# Side-chain swaps in a minibinder for an anti-anti-sigma factor

An alanine at the start of a helix lies at the heart of this site, its small side chain leaving the backbone within reach of hydrogen bonds. It belongs to the target, an anti-anti-sigma factor from Dermacoccaceae. All structures and outcomes here are computed, and none is a laboratory measurement.

Target: MSDFVARSTRPHRYKSVPGFEVHQVLPGTELAVIGELNVNTISVVRDALSAAIDSGEGELRVRLHGAEVIDAAGLGVLVGADRRAAKAGRHLVLTDVSPRLDRVIRSTKLSRVLTWTTPPVAATA

Starting binder: MTKEEKEEMWRREFRESEKLWKFLQKLSSSDLSEKKKEEIGRKVFKKMDKYYLNFDDDFFEFLEQ

The predicted pose of the binder on its target:
Amino acid sequence: MSDFVARSTRPHRYKSVPGFEVHQVLPGTELAVIGELNVNTISVVRDALSAAIDSGEGELRVRLHGAEVIDAAGLGVLVGADRRAAKAGRHLVLTDVSPRLDRVIRSTKLSRVLTWTTPPVAATA
Amino acid sequence: MTKEEKEEMWRREFRESEKLWKFLQKLSSSDLSEKKKEEIGRKVFKKMDKYYLNFDDDFFEFLEQ
Repeated sequence: MSDFVARSTRPHRYKSVPGFEVHQVLPGTELAVIGELNVNTISVVRDALSAAIDSGEGELRVRLHGAEVIDAAGLGVLVGADRRAAKAGRHLVLTDVSPRLDRVIRSTKLSRVLTWTTPPVAATA
Repeated sequence: MTKEEKEEMWRREFRESEKLWKFLQKLSSSDLSEKKKEEIGRKVFKKMDKYYLNFDDDFFEFLEQ
């Protein structure tokens, strides 16, 4: 049985953007972001990240499998969350980063700012 | 700094950061060597990072207007 699917337990609704979701996979420890990170969705992501940072300890994993960073605001939210996590004594890790974002991070040295992993290969090593 | 001056600063910084983001994407797909991409990318991100220091909750709320 999987208890890791995040869901809201309050009548509080974040801004509705078609095709965009944030799931608290493990409250305070792991989030999943699905859809485009852009000026229209960053408040939802930023609020979810801030809440997770405040409610947990240690590594905070942000799963980006099916997410795309579309503009500078989207990247800025992730960089800002990394800074907030560090100030709280935590470590933010991006997982399952899209091929496009992975290429940008690797080729431009953003790896010195962000910790990230790519999706595992579907076939075994 | 007045509210109007802050909002004008935010518009300019957002616009500049978008130009840098587009440049990073172009850089990443270019035929420059990996070492050259890393050198240039670091300088570009250092500039973007200065803008990101001003991207607080009020900034993101402003963008959504």

The binder has 65 residues and three helices. Each mutant is made from, and compared with, the best design so far, called the working design.

## 1. What does F14L do in helix 1?

Prediction: Computed binding goes up. Phenylalanine rests against target A73, whereas the smaller leucine only grazes V39 and A73, so the contacts do not explain the gain. F14L enters the working design.

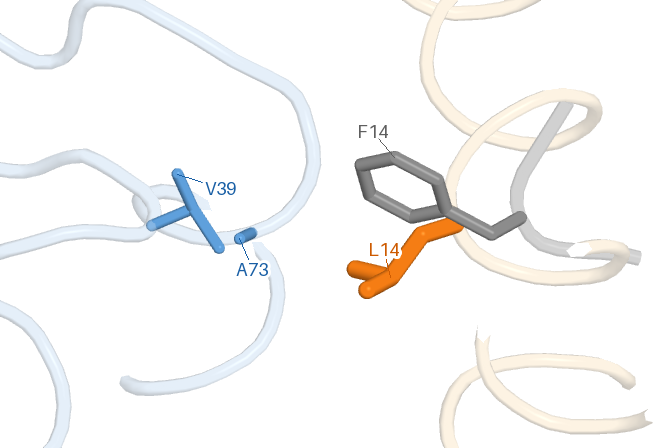
F14L beside target V39 and A73, with the old side chain gray, the new one orange and target residues blue. Here and below, any dashes link polar atoms that lie close in one sampled model; the text follows the consensus of the predictions, so the two can differ.

## 2. How does F60E fare in helix 3?

Prediction: F60E is expected to be severely damaging. Phenylalanine lies against target I42, S43, R46 and V77; with glutamate, the binder cannot be placed reliably. A charge probably suits this partly nonpolar patch poorly, despite the nearby arginine. F60 stays.

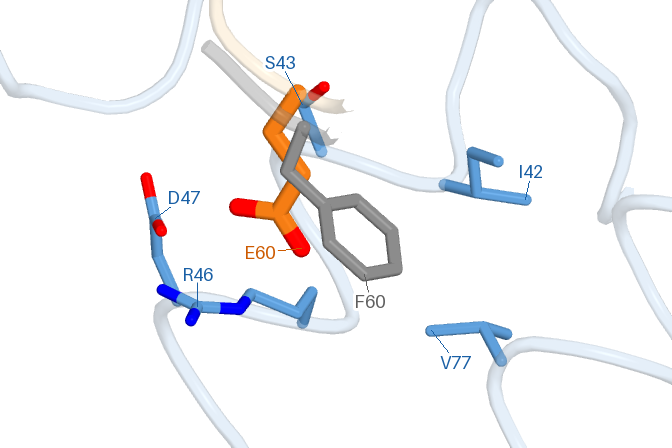
F60E laid onto the earlier design's pose, with target I42, S43, R46 and V77.

## 3. What follows from S28L in helix 1?

Prediction: S28L is predicted to bind far better. Both residues touch target R103 and V104, but leucine offers more nonpolar surface, which plausibly improves the fit. Backbone hydrogen bonds also appear from binder L28 to target R103 and from binder R42 to target S107. The swap is kept.

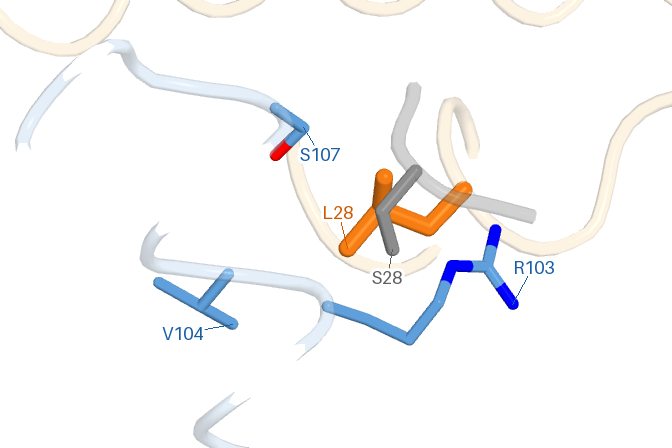
S28L with target R103, V104 and S107.

## 4. What about K37L in helix 2?

Prediction: Computed binding goes down sharply. Lysine sits near target R103, another positive charge, yet replacing it leaves no dependable model of the complex. That contact does not account for the loss. K37 remains.

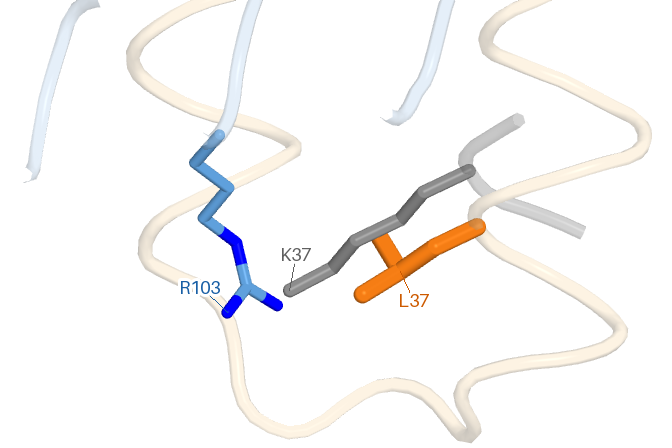
K37L with target R103.

## 5. How does F45Y compare in helix 2?

Prediction: F45Y scores far below the working design. Phenylalanine nestles among target L75, V79, T108 and L110, while the mutant's placement is uncertain. Burying a hydroxyl in this largely hydrophobic patch may be costly. F45 is retained.

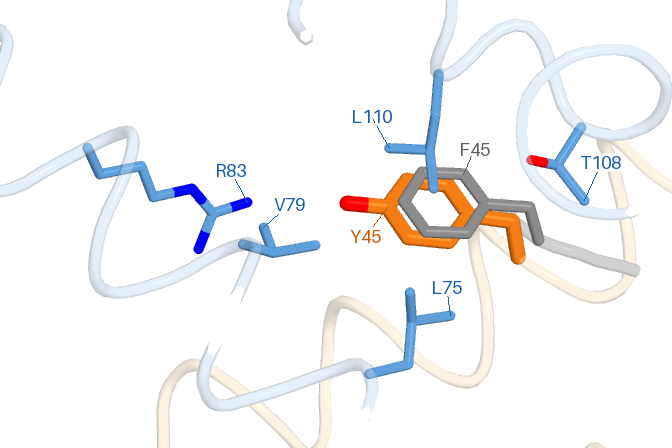
F45Y among target L75, V79, T108 and L110.

## 6. What happens with W21F/F60Y?

Prediction: The pair is predicted to bind far worse. At binder position 21, phenylalanine loses tryptophan's hydrogen bond to the target I70 backbone and its contact with V69 and V104. Binder Y60 gains hydrogen bonds to target S43, A73 and V77, while binder L63 and E64 lose packing. The missing indole is a plausible cause, but this mutant cannot separate the swaps. The pair is dropped.

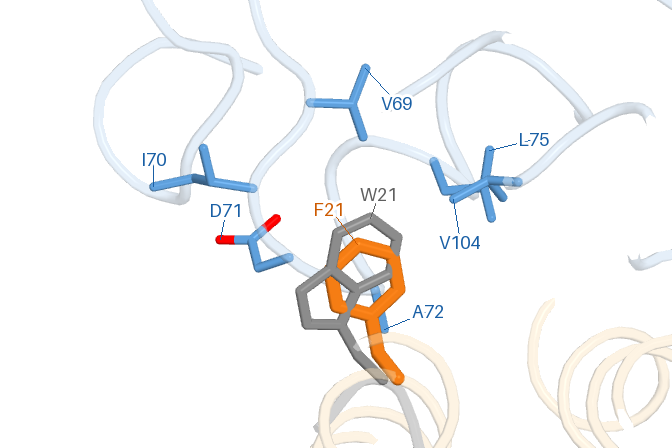
W21F with target V69, I70, L75 and V104.

## 7. Does D49E matter in helix 2?

Prediction: D49E lowers computed binding greatly. Both acids form a salt bridge with target R83, and the longer glutamate also leans against it. These contacts leave the drop unexplained. D49 stays.

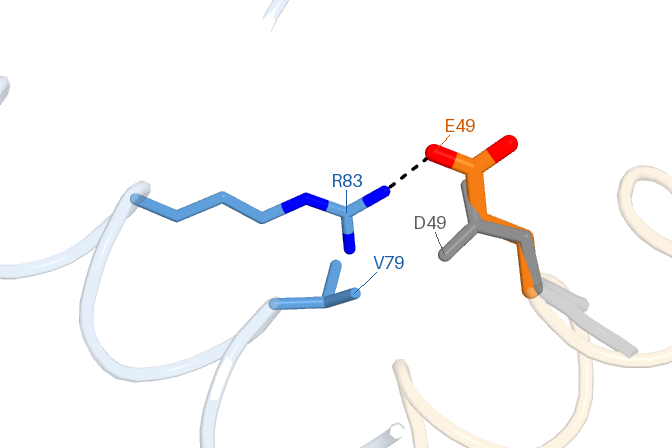
D49E with target V79 and R83.

## 8. What is the effect of Y52S in helix 2?

Prediction: The mutant scores far below the working design. Tyrosine hydrogen-bonds to the target A72 backbone and covers A72, L75, G76 and V79. Serine makes no lasting contact, probably being too short, and binder E18 loses its own bond to target A72. New contacts from binder F55 evidently do not compensate. Y52 remains.

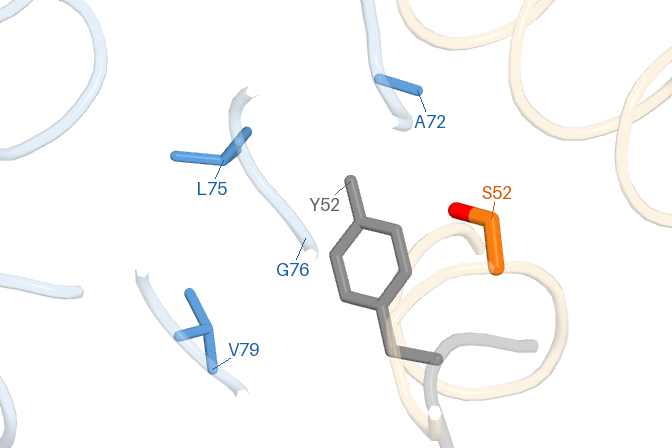
Y52S with target A72, L75, G76 and V79.

## 9. Where does E38G/L63Y rank?

Prediction: Computed binding falls steeply. Binder E38 forms a salt bridge with target K109, and binder L63 touches target V39 and I42; the mutant has no trustworthy bound arrangement. Glycine removes the charge and may loosen helix 2, while tyrosine may crowd its neighbors. Either could be responsible, and neither is kept.

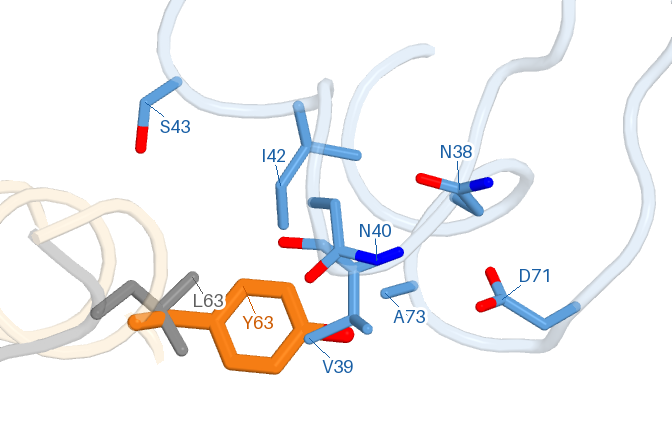
L63Y laid onto the earlier design's pose, near target V39, I42 and S43.

## 10. What does E18N/F45L change?

Prediction: This pair is predicted to be very damaging. Binder N18 keeps the hydrogen bond to target A72 and removes a negative charge near D71, but loses packing against both. Binder L45 still reaches target T108 and L110, but no longer L75 or V79. Lost packing at either position could explain the result, and both swaps are set aside.

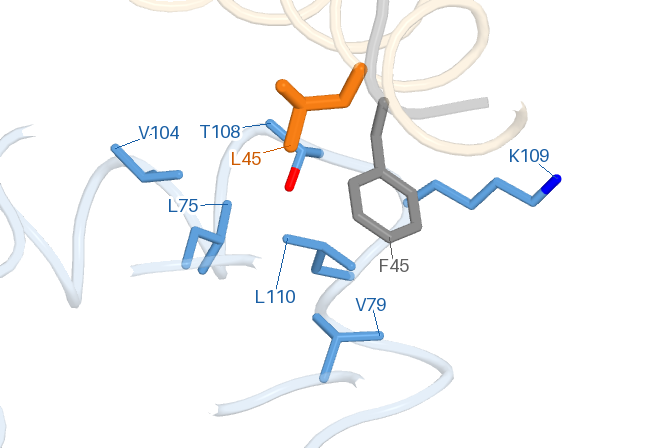
F45L with target L75, V79, T108 and L110.

## 11. How does E64K fare in helix 3?

Prediction: E64K scores above the working design. Glutamate hydrogen-bonds to target S43 but sits near the negative D47. Lysine gives up that bond, still touches S43 and forms a salt bridge with D47, which probably outweighs its closeness to the target's positive R46. E64K is carried forward.

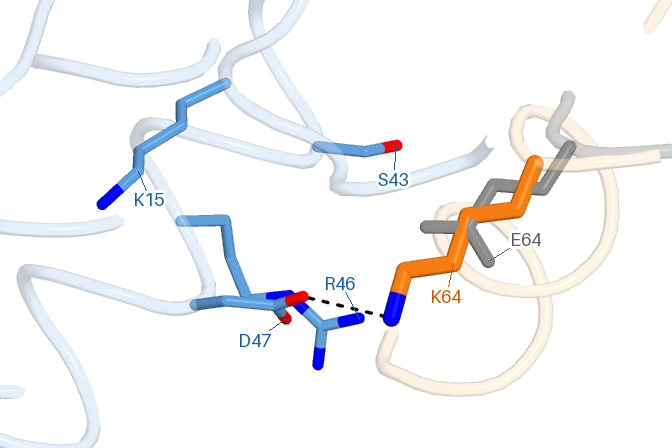
E64K with target S43, R46 and D47.

## 12. What does F60V do?

Prediction: F60V is predicted to bind much worse. Valine still meets target S43 and R46 but loses I42, V77 and the backbone hydrogen bond to S43. Hydrophobicity alone seems insufficient without a ring's reach. The working design is unchanged.

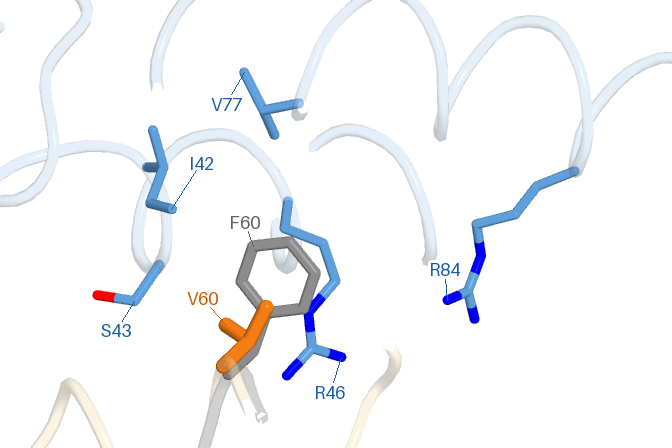
F60V with target I42, S43, R46 and V77.

## 13. How does K64H compare?

Prediction: Computed binding goes down. Histidine trades lysine's contacts with target S43 and D47 for H12, R13 and Y14, including a hydrogen bond to the R13 backbone. Being mostly uncharged, it probably cannot make up for the salt bridge. K64 stays.

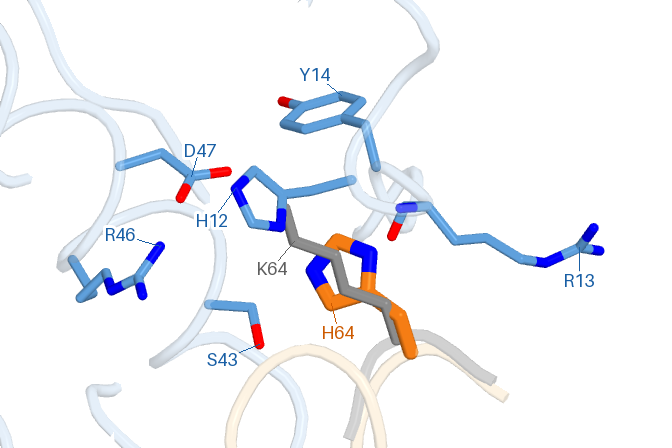
K64H with target H12, R13, Y14, S43 and D47.

## 14. What happens with L14V?

Prediction: L14V is predicted to be tolerated, scoring about level with the working design. Leucine now rests on target V39, which valine only brushes, suggesting that close packing here is dispensable. With no gain, L14 remains.

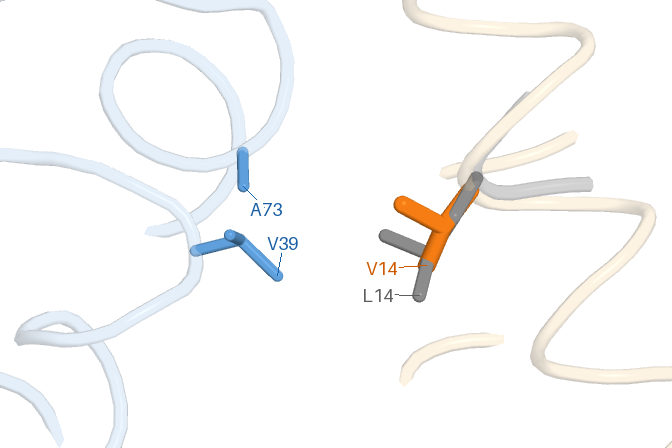
L14V with target V39 and A73.

## 15. What about L14G?

Prediction: L14G scores far below the working design. Leucine touches target V39, whereas the glycine mutant cannot be positioned with confidence. Since valine suffices, the position may need a modest nonpolar side chain, or glycine may destabilize helix 1. L14 is retained.

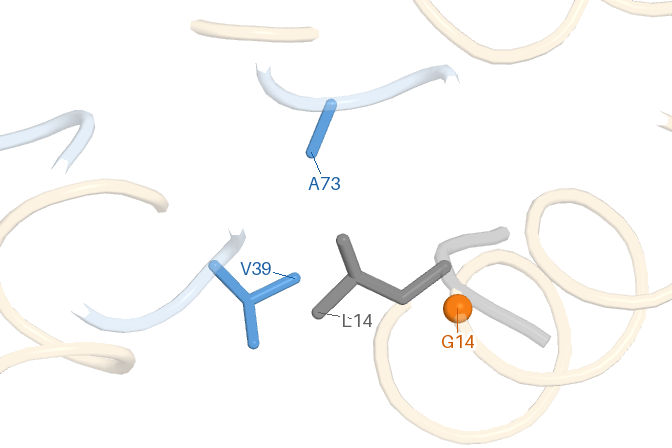
L14G with target V39 and A73.

## 16. Where does S17A/F60Y rank?

Prediction: The pair is predicted to be advantageous. Binder residue 17 only skims target A72 before and after, and binder Y60 keeps phenylalanine's contacts with target I42, S43, R46 and V77, so the contacts offer no explanation. Alanine may steady the helix, but neither swap is tested alone. Both are kept. Y60's presence here suggests, without proving, that W21F drives the loss in mutant 6.

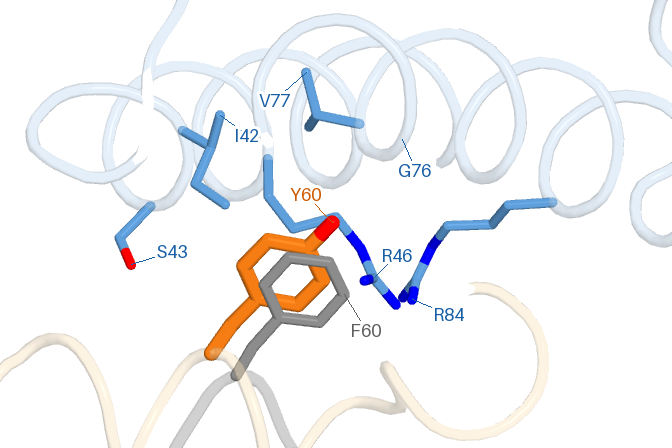
F60Y with target I42, S43, R46 and V77.

## The resulting design and what the target wants

The best design overall is mutant 16, which carries F14L/S17A/S28L/F60Y/E64K and is predicted to bind far better than the start.

Final binder: MTKEEKEEMWRRELREAEKLWKFLQKLLSSDLSEKKKEEIGRKVFKKMDKYYLNFDDDFYEFLKQ

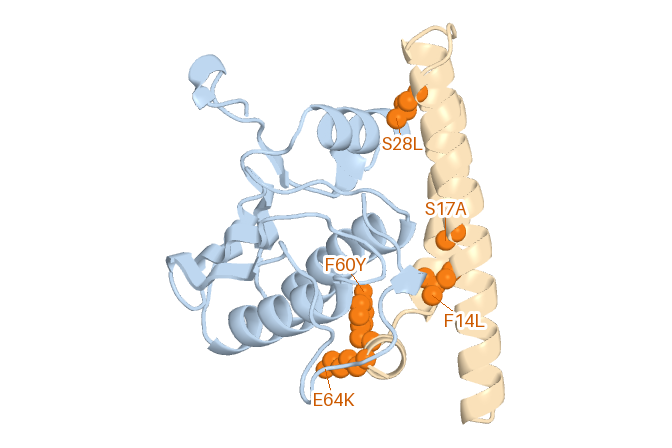
The final complex, with the target pale blue, the binder pale orange and side chains that differ from the start as orange spheres.

The predictions favor an aromatic core on the binder: W21 and Y52 to combine packing with hydrogen bonds to the target backbone at I70 and A72, F45 against target L75, V79 and L110, and phenylalanine or tyrosine at binder position 60 to span target I42 and V77. Around that core, they favor leucine at binder position 28 and leucine or valine at 14.

Among charged residues, they prefer binder D49 facing target R83 and binder K64 facing target D47. Binder K37 also scores far above leucine despite its like-charged neighbor, so an apparent repulsion is not enough reason to remove a charge.

The predictions argue against replacing core rings with small or charged side chains, adding a hydroxyl at binder position 45, lengthening the acid at 49 or placing glycine at 14.